Reading side-chain swaps in a minibinder against nickel insertion protein

The target is nickel insertion protein from Lactiplantibacillus plantarum.

Target sequence: KLTVLGNVNDKDLLTKLILQETTTIGVRYQTWQRTIMQRHFLTVATPYGNVQVKVATYQDIEKKMPEYADCAQRAQQFHIPFRMVYQAALVAVSKKY

Starting binder sequence: QSLAEMKDMALHAQEDEYDEIDGPTVFKLEAEIKDASEVIRLIRRIIEATPKGVFIAIDEDLDEEDLLLIYATLYRLLEKRRAAQ

This is the structural model for those sequences.
């Protein structure tokens, strides 16, 4: 079974592509509602360079999540473990807030 | 690259795509598939045709080699899209 989630505005496009590219003759569909956190990005400076941190909020819940790709890139550049960059970004973002 | 590692990488890339879906409403489509080549062609077409905001899930009925190729393809295409932004 194949499942595709997407924008409502892409409904007709996605339906057509599935019918064109597979042997299926029918596509089932549903509309879902989701609760999603509001989010914004901060750029923080670490000893290994700048890293973006996603800050997500919902009511009194807050998550600060250094971007995976940025941390991986810096870890590779400096030949250090991923977790060192990730932790440095968390420290940097806490100093601002 | 093991299947578990590649699947995890593809899922991480798709979490950003899921976040990029506009608003609280998500449209879900489901279809039966027969083989990996259908899925790979479809993934390419979908990612080329949509600007952002897609999440693709595959049932585990395919063999490990096919799943690995699917997830590797999905990861590569989504990372290319992210890098182009």
């Amino acid at each position: 079974k194949l499942t595709v989630l997407g924008n409502v505005n892409d409904k007709d496009l996605l339906t057509k592509l599935i019918l064109q590219e597979t042997t299926t003759i029918g596509v089932r569909y549903q509309t879902w509602q989701r609760t999603i956190m509001q989010r914004h990005f901060l750029t923080v400076a670490t000893p290994y360079g700048n890293v973006q941190v996603k800050v997500a909020t919902y009511q009194d819940i807050e998550k600060k999540m250094p971007e995976y790709a940025d941390c991986a890139q810096r870890a590779q550049q400096f030949h250090i473990p991923f977790r060192m960059v990730y932790q440095a970004a968390l420290v940097a973002v806490s100093k601002k807030y | 690259q093991s299947l578990a590692e590649m699947k995890d990488m593809a899922l991480h890339a798709q979490e950003d795509e899921y976040d990029e879906i506009d608003g609280p409403t998500v449209f879900k489509l489901e279809a039966e598939i027969k083989d990996a080549s259908e899925v790979i062609r479809l993934i390419r077409r979908i990612i080329e045709a949509t600007p952002k905001g897609v999440f693709i899930a595959i049932d585990e009925d395919l063999d490990e080699e096919d799943l690995l190729l699917i997830y590797a393809t999905l990861y590569r295409l989504l990372e290319k899209r992210r890098a182009a932004q």

All structures and binding changes here are computed by a model that judges predicted interfaces, and none is measured.

In round 1, binder Tyr18 rests against target Leu5 and Arg34, while binder Leu29 and Leu42 meet the target helix around Ile18. What does p.Tyr18Glu + p.Leu29Phe + p.Leu42Phe do?

Prediction: The combination is harmful, so the starting design remains the current lead. Both phenylalanines keep the leucines' contacts, but binder Glu18 retains only a backbone hydrogen bond to target Arg34. Losing the tyrosine's packing is a plausible cause, though no swap is isolated.

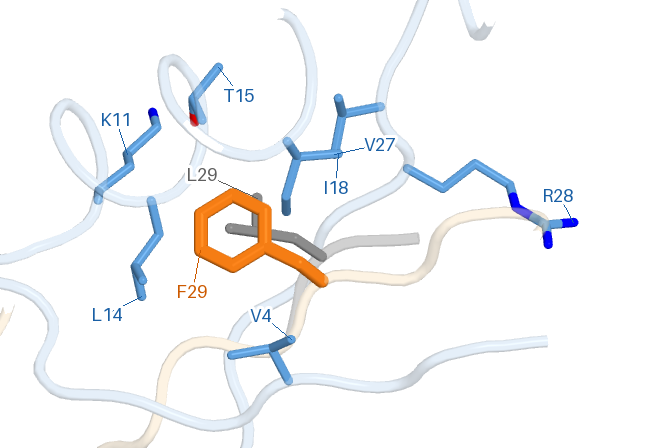
The swap p.Leu29Phe, old side chain gray and new orange, with target residues including Leu14, Ile18 and Val27 in blue. Each close-up shows one of several predicted models, with close polar atoms joined by dashes; the text follows the consensus of the predictions, so the two can differ.

Round 2 brings p.Ile21Phe + p.Lys28Phe. Binder Ile21 touches target Leu5, Gly6, Asn7 and Arg34, and binder Lys28 spans target Thr3, Leu5, Gln30 and Trp32. How do rings fare here?

Prediction: They are harmful together. Binder Phe21 packs only against target Asn7, and binder Phe28 loses side-chain contact with target Thr3 and Gln30. A flexible lysine may suit this partly polar surface better.

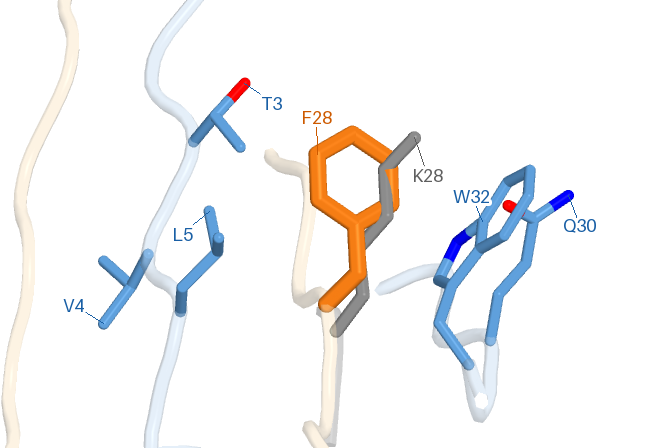
The swap p.Lys28Phe beside target Thr3, Leu5, Gln30 and Trp32.

Binder Lys34, in a loop, only grazes target Thr23. What follows from p.Lys34Leu in round 3?

Prediction: The swap is harmless, but without a gain it is not kept. Leucine settles against target Thr23, apparently too small a contact to matter.

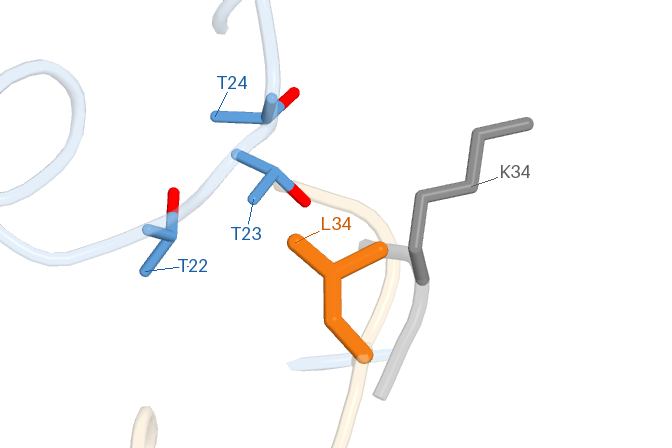
The swap p.Lys34Leu near target Thr22, Thr23 and Thr24.

Round 4 changes binder Ile21 again, along with binder Glu32, which forms a salt bridge with target Arg28. How does p.Ile21Gln + p.Glu32Ile compare?

Prediction: This pair is harmful. Glutamine gives up the packing around target Leu5, and isoleucine trades the salt bridge for contact with target Lys1. An uncharged side chain may be a poor match for that basic patch, although the effects cannot be separated.

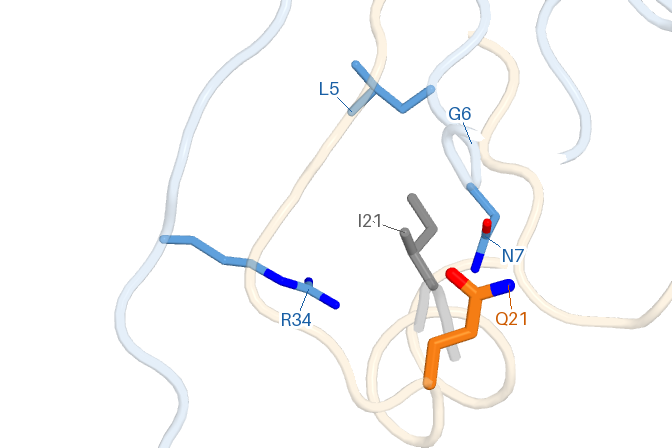
The swap p.Ile21Gln with target Leu5, Gly6, Asn7 and Arg34.

Round 5 is p.Ala13Val + p.Pro24Asp + p.Phe27Ile. In the binder, Ala13 has no lasting target contact, Pro24 pairs its backbone with target Arg34, and Phe27 leans on target Val8, Lys11 and Tyr29. Which way does it go?

Prediction: The set is helpful, and all three swaps enter the current lead. Binder Ile27 keeps the ring's partners and adds packing against target Gly6 and Asn7, while contacts at the other two positions are unchanged. Beta-branched isoleucine suits strands and may fit more snugly, but the credit belongs to the group.

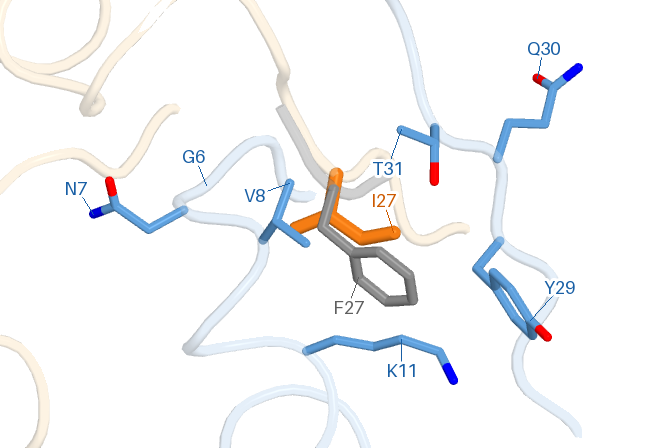
The swap p.Phe27Ile among target Gly6, Asn7, Val8, Lys11 and Tyr29.

On the binder's second strand, Phe55 lies against target Leu5, and Ile56 skims target Leu2, Thr3 and Val4. What comes of p.Phe55Tyr + p.Ile56Leu in round 6?

Prediction: The pair is harmless and is left behind. Tyrosine keeps the same contacts and leucine meets target Val4, so these conservative changes probably preserve the strand's fit.

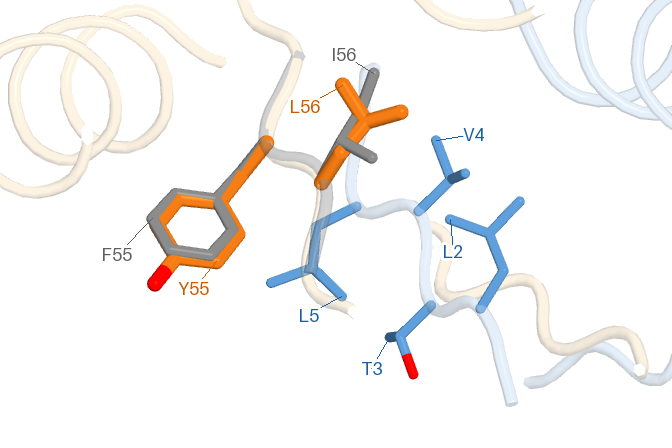
The swaps p.Phe55Tyr + p.Ile56Leu along target Leu2 through Leu5.

Round 7 tries p.Ala31Tyr + p.Arg41Tyr + p.Phe55Val. Binder Ala31 pairs with target Leu2 and touches target Thr24, binder Arg41 forms a salt bridge with target Glu21, and binder Phe55 covers target Leu5. What is the net effect?

Prediction: It is harmless, and the current lead stands. Binder Tyr31 adds packing with target Leu2, Ile18 and Thr22, the salt bridge disappears, and valine still reaches target Leu5. Gains and losses may cancel.

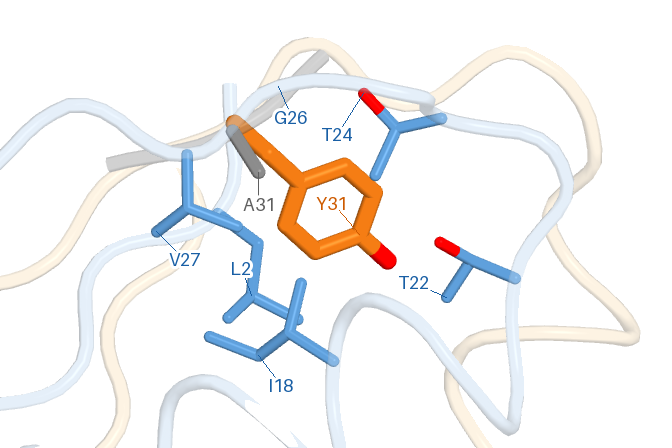
The swap p.Ala31Tyr facing target Leu2, Ile18, Thr22 and Thr24.

Binder Leu29 sits against target Leu14, Val27 and Tyr29, while binder Glu30 pairs its charge with target Lys1 and Arg28. What happens with p.Leu29Gln + p.Glu30Gln in round 8?

Prediction: The swaps are harmless, though not adopted. Binder Gln29 hydrogen-bonds to target Thr15 and the Lys11 backbone, and binder Gln30 to target Thr3. With backbone pairing intact, these bonds may offset the lost packing and salt bridges.

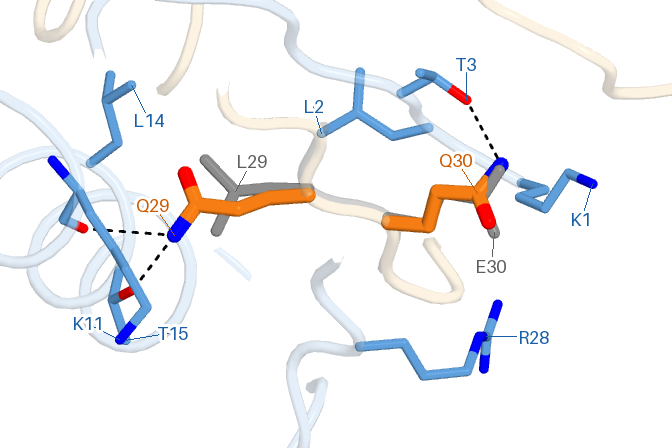
The swaps p.Leu29Gln + p.Glu30Gln with target Lys1, Thr3, Lys11, Thr15 and Arg28.

Salt bridges join binder Asp16 to target Lys54 and binder Arg82 to target Asp70. How does round 9, p.Asp16Arg + p.Arg82Lys, turn out?

Prediction: It is harmless and leaves the current lead in place. Both bridges vanish, and the new arginine only brushes target Glu67. The bridges may be worth little, or removing aspartate's repulsion with that glutamate may compensate.

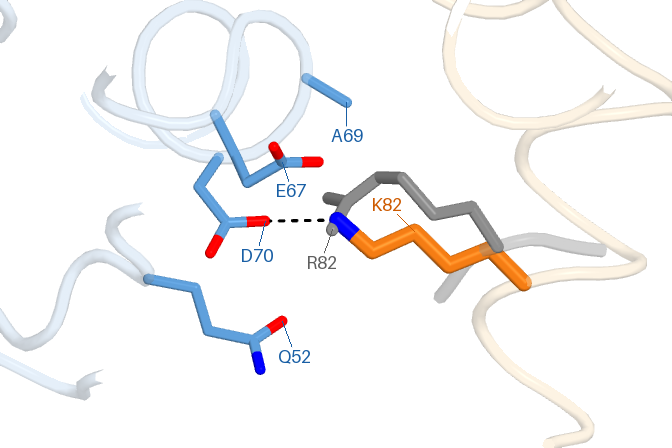
The swap p.Arg82Lys near target Glu67, Ala69 and Asp70.

Round 10 is p.Glu30Gln + p.Val54Thr. Binder Glu30 bridges target Lys1 and Arg28, and binder Val54 scarcely reaches target Leu5. What changes?

Prediction: Little does, as the pair is harmless and goes no further. Glutamine again bonds to target Thr3, and threonine stays at the fringe. The charge at binder position 30 seems replaceable by a hydrogen bond.

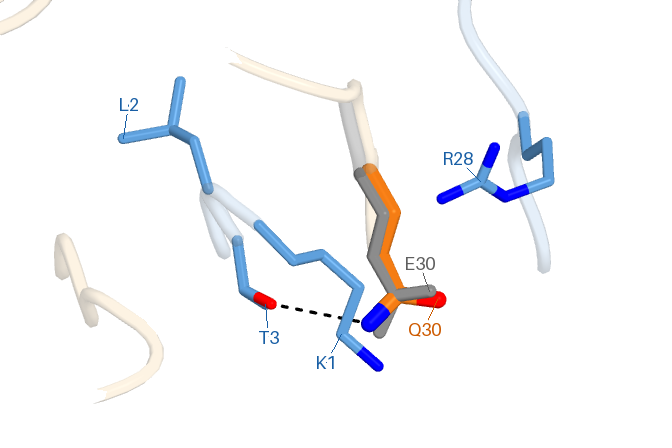
The swap p.Glu30Gln beside target Lys1, Thr3 and Arg28.

Binder Asp24 pairs with the backbone of target Arg34, binder Lys34 lies near target Thr23, and binder Glu38 hydrogen-bonds to that threonine. Where does p.Asp24Ser + p.Lys34Tyr + p.Glu38Asp take round 11?

Prediction: The trio is harmless and is set aside. Serine gains a hydrogen bond to target Gln33, tyrosine finds no stable partner, and the shorter aspartate loses the bonds to target Thr23. That target loop may contribute only modestly.

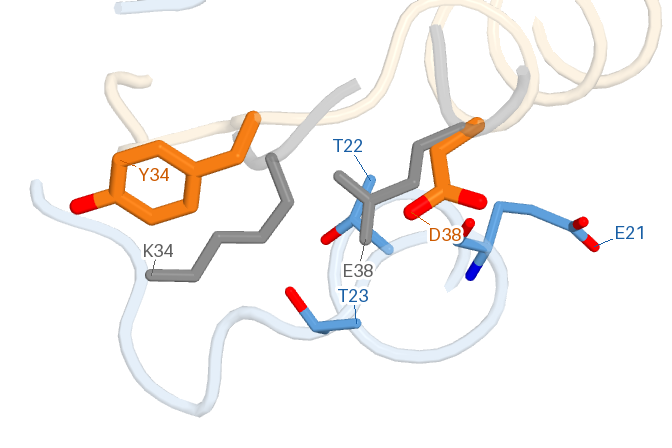
The swaps p.Glu38Asp + p.Lys34Tyr near target Glu21, Thr22 and Thr23.

Round 12 combines p.Ile21Gly + p.Leu42Tyr + p.Arg82His. Binder Ile21 packs around target Leu5, binder Leu42 contacts target Leu2, Leu17, Ile18 and Glu21, and binder Arg82 pairs with target Asp70. What is the result?

Prediction: The combination is harmless, with no change of lead. Glycine makes only backbone bonds, tyrosine adds contact with target Val4 and a hydrogen bond to the target Leu14 backbone, and histidine bonds to target Asp70. The isoleucine's packing thus seems dispensable or replaceable, which cautions against blaming its loss alone for rounds 2 and 4.

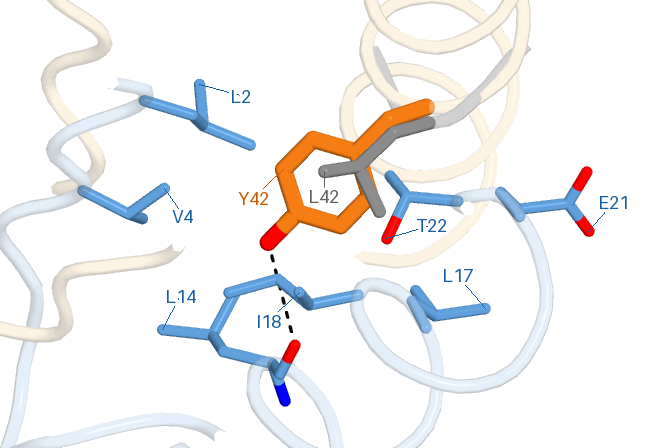
The swap p.Leu42Tyr among target Leu2, Val4, Leu14, Leu17 and Ile18.

Binder Thr25 touches target Val8 and Thr31 and hydrogen-bonds to target Gln33. Round 13 changes it together with binder Ile56, near target Val4, and binder Arg82, the partner of target Asp70. How does p.Thr25Ile + p.Ile56Leu + p.Arg82Gln fare?

Prediction: These swaps are harmless and not retained. Isoleucine keeps threonine's packing, leucine meets target Val4, and glutamine drops the salt bridge. Neither that bridge nor threonine's hydrogen bond appears essential.

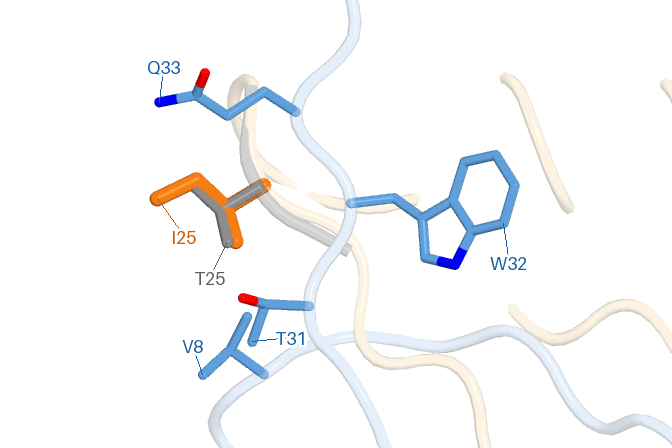
The swap p.Thr25Ile beside target Val8, Thr31 and Gln33.

Binder Asp16 pairs with target Lys54 while sitting near the like charge of target Glu67. What does one extra methylene, p.Asp16Glu, do in round 14?

Prediction: The swap is helpful and joins the current lead. Glutamate gives up the salt bridge, lies against target Glu67 and Tyr68, and hydrogen-bonds to the latter's backbone. Its longer reach probably provides a fit that outweighs the continuing repulsion. Binder Arg82 also switches from target Asp70 to Glu67.

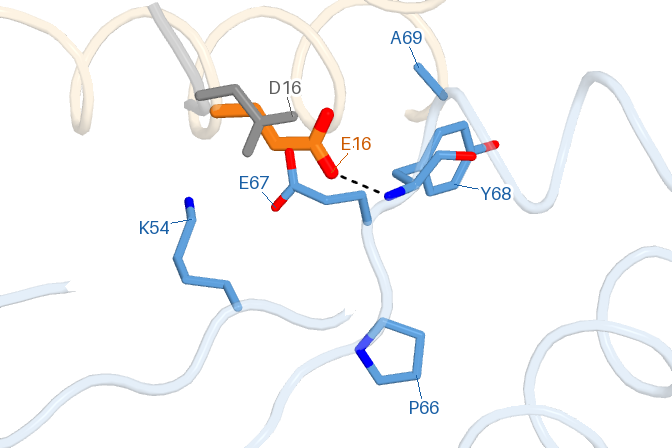
The swap p.Asp16Glu with target Lys54, Glu67, Tyr68 and Ala69.

Binder Asp63 occupies a loop with no persistent target contact. Does p.Asp63Ser matter in round 15?

Prediction: It is harmless and is not carried forward. Serine finds no partner either, which likely explains the indifference.

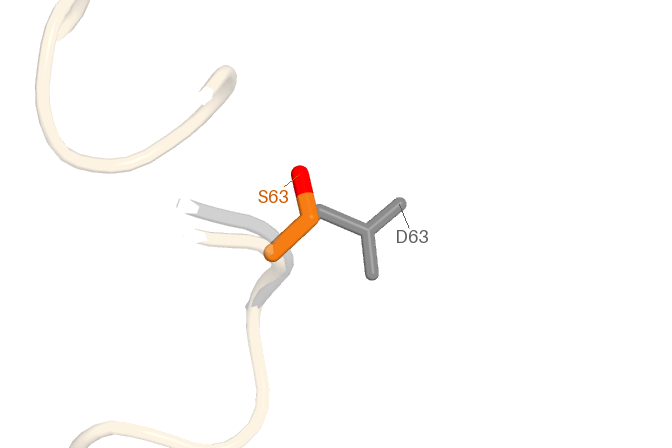
The swap p.Asp63Ser, with no target residue near enough to draw.

Round 16 tests p.Asp22Glu + p.Phe55Tyr + p.Arg76Asp. Binder Asp22 bonds through its backbone to target Asn7, binder Phe55 rests on target Leu5, and binder Arg76 has no regular target partner. What follows?

Prediction: The set is harmless, so the current lead holds. All three positions behave as before, probably because the backbone bonds and aromatic packing survive these substitutions.

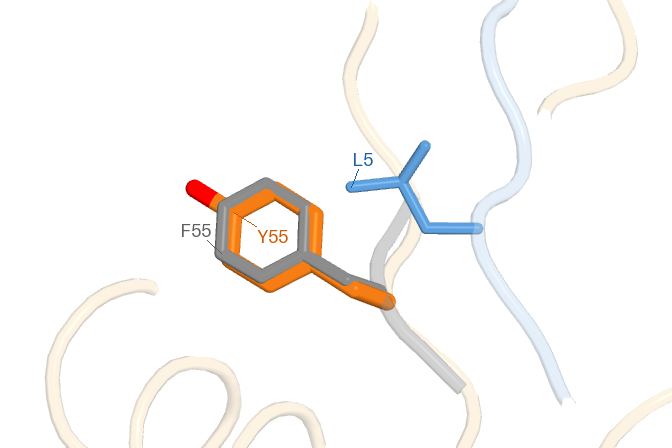
The swap p.Phe55Tyr against target Leu5.

In round 17, binder Asp22 still bonds to target Asn7, and Glu79, on the binder's third helix, touches target Ala69. What about p.Asp22Glu + p.Glu79Met?

Prediction: Together they are helpful, and both pass into the current lead. Binder Glu22 keeps the backbone bond, methionine spans target Ala69 and Gln73, and binder Glu16 gains a bond to the target Ala69 backbone. Methionine's flexible, nonpolar chain is the likelier contributor, given round 16, but it is not tested alone.

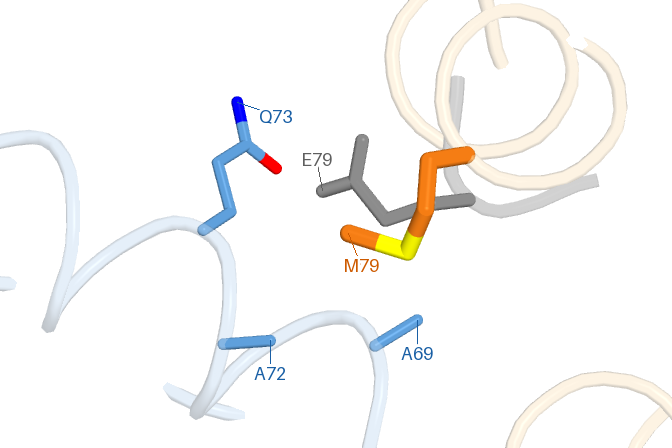
The swap p.Glu79Met beside target Ala69, Ala72 and Gln73.

Binder Glu16 now bonds to the target backbone at Tyr68 and Ala69, still close to the negative target Glu67. How does p.Glu16Asn play out in round 18?

Prediction: The swap is harmful. Asparagine loses those bonds and the packing, making only glancing contact with target Lys54 and Glu67. Like aspartate, it is probably too short, and removing the repulsion does not make up the difference.

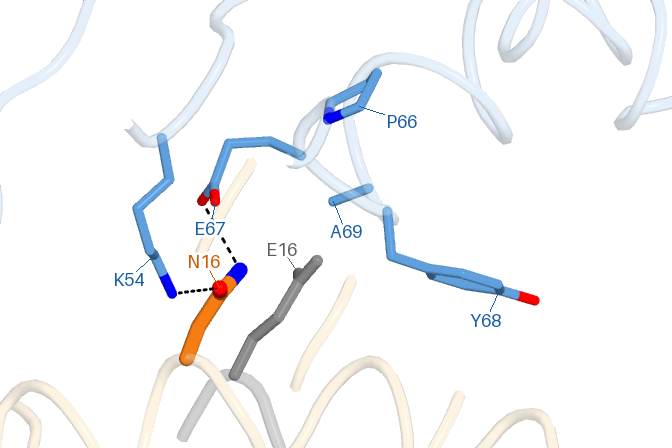
The swap p.Glu16Asn near target Lys54, Glu67, Tyr68 and Ala69.

Round 19 is p.Glu16Ile + p.Tyr18Arg + p.Leu42Ile. Binder Glu16 holds the same backbone bonds, binder Tyr18 lies on target Leu5 and Arg34, and binder Leu42 meets the patch around target Ile18. What is the outcome?

Prediction: The combination is severely harmful. Binder Ile42 keeps leucine's partners, but binder Ile16 has no side-chain group for hydrogen bonding, and binder Arg18 loses the ring's packing. The losses at positions 16 and 18 echo rounds 18 and 1 and may add together.

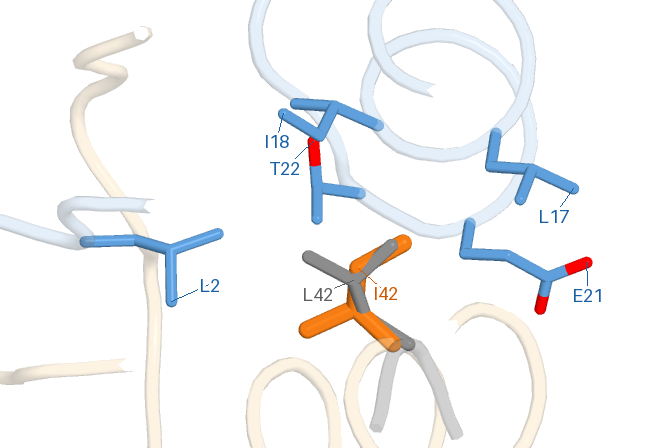
The swap p.Leu42Ile among target Leu2, Leu17, Ile18 and Glu21.

The best design is the lead from round 17, carrying p.Ala13Val + p.Asp16Glu + p.Asp22Glu + p.Pro24Asp + p.Phe27Ile + p.Glu79Met. It is predicted to bind far better than the start, and its interface is modelled with confidence.

Final binder sequence: QSLAEMKDMALHVQEEEYDEIEGDTVIKLEAEIKDASEVIRLIRRIIEATPKGVFIAIDEDLDEEDLLLIYATLYRLLMKRRAAQ

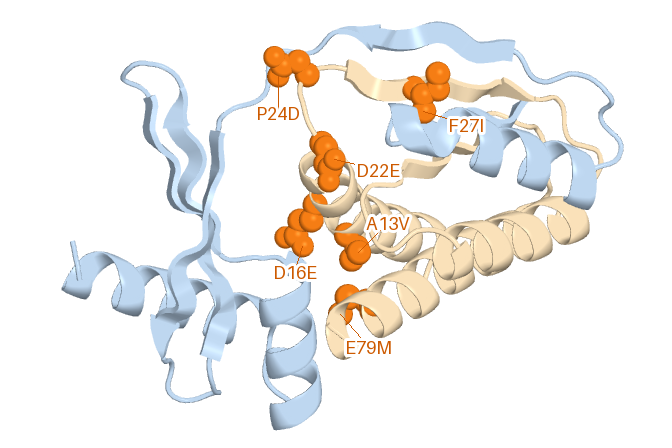
The whole final complex, target pale blue and binder pale orange, with side chains that differ from the start as orange spheres.

The predictions favor a binder whose strands, around positions 26 to 31 and 55 to 59, pair with the target's backbone, while a nonpolar or aromatic residue at 42 covers target Leu17 and Ile18. The clearest side-chain preference is glutamate at binder position 16, long enough to bond to the target backbone at Tyr68 and Ala69. With less certainty, since they change only in groups, the favored binder residues also include an aromatic Tyr18 against target Leu5, a branched Ile27 beside target Val8, and a flexible, nonpolar Met79 over target Ala69 and Gln73.

Several salt bridges appear negotiable, and extra contacts at the fringe bring little. The predictions argue against shortening binder Glu16 and, more tentatively, against putting a charge at binder position 18, a ring at 28, or a nonpolar residue at 32, where glutamate meets target Arg28.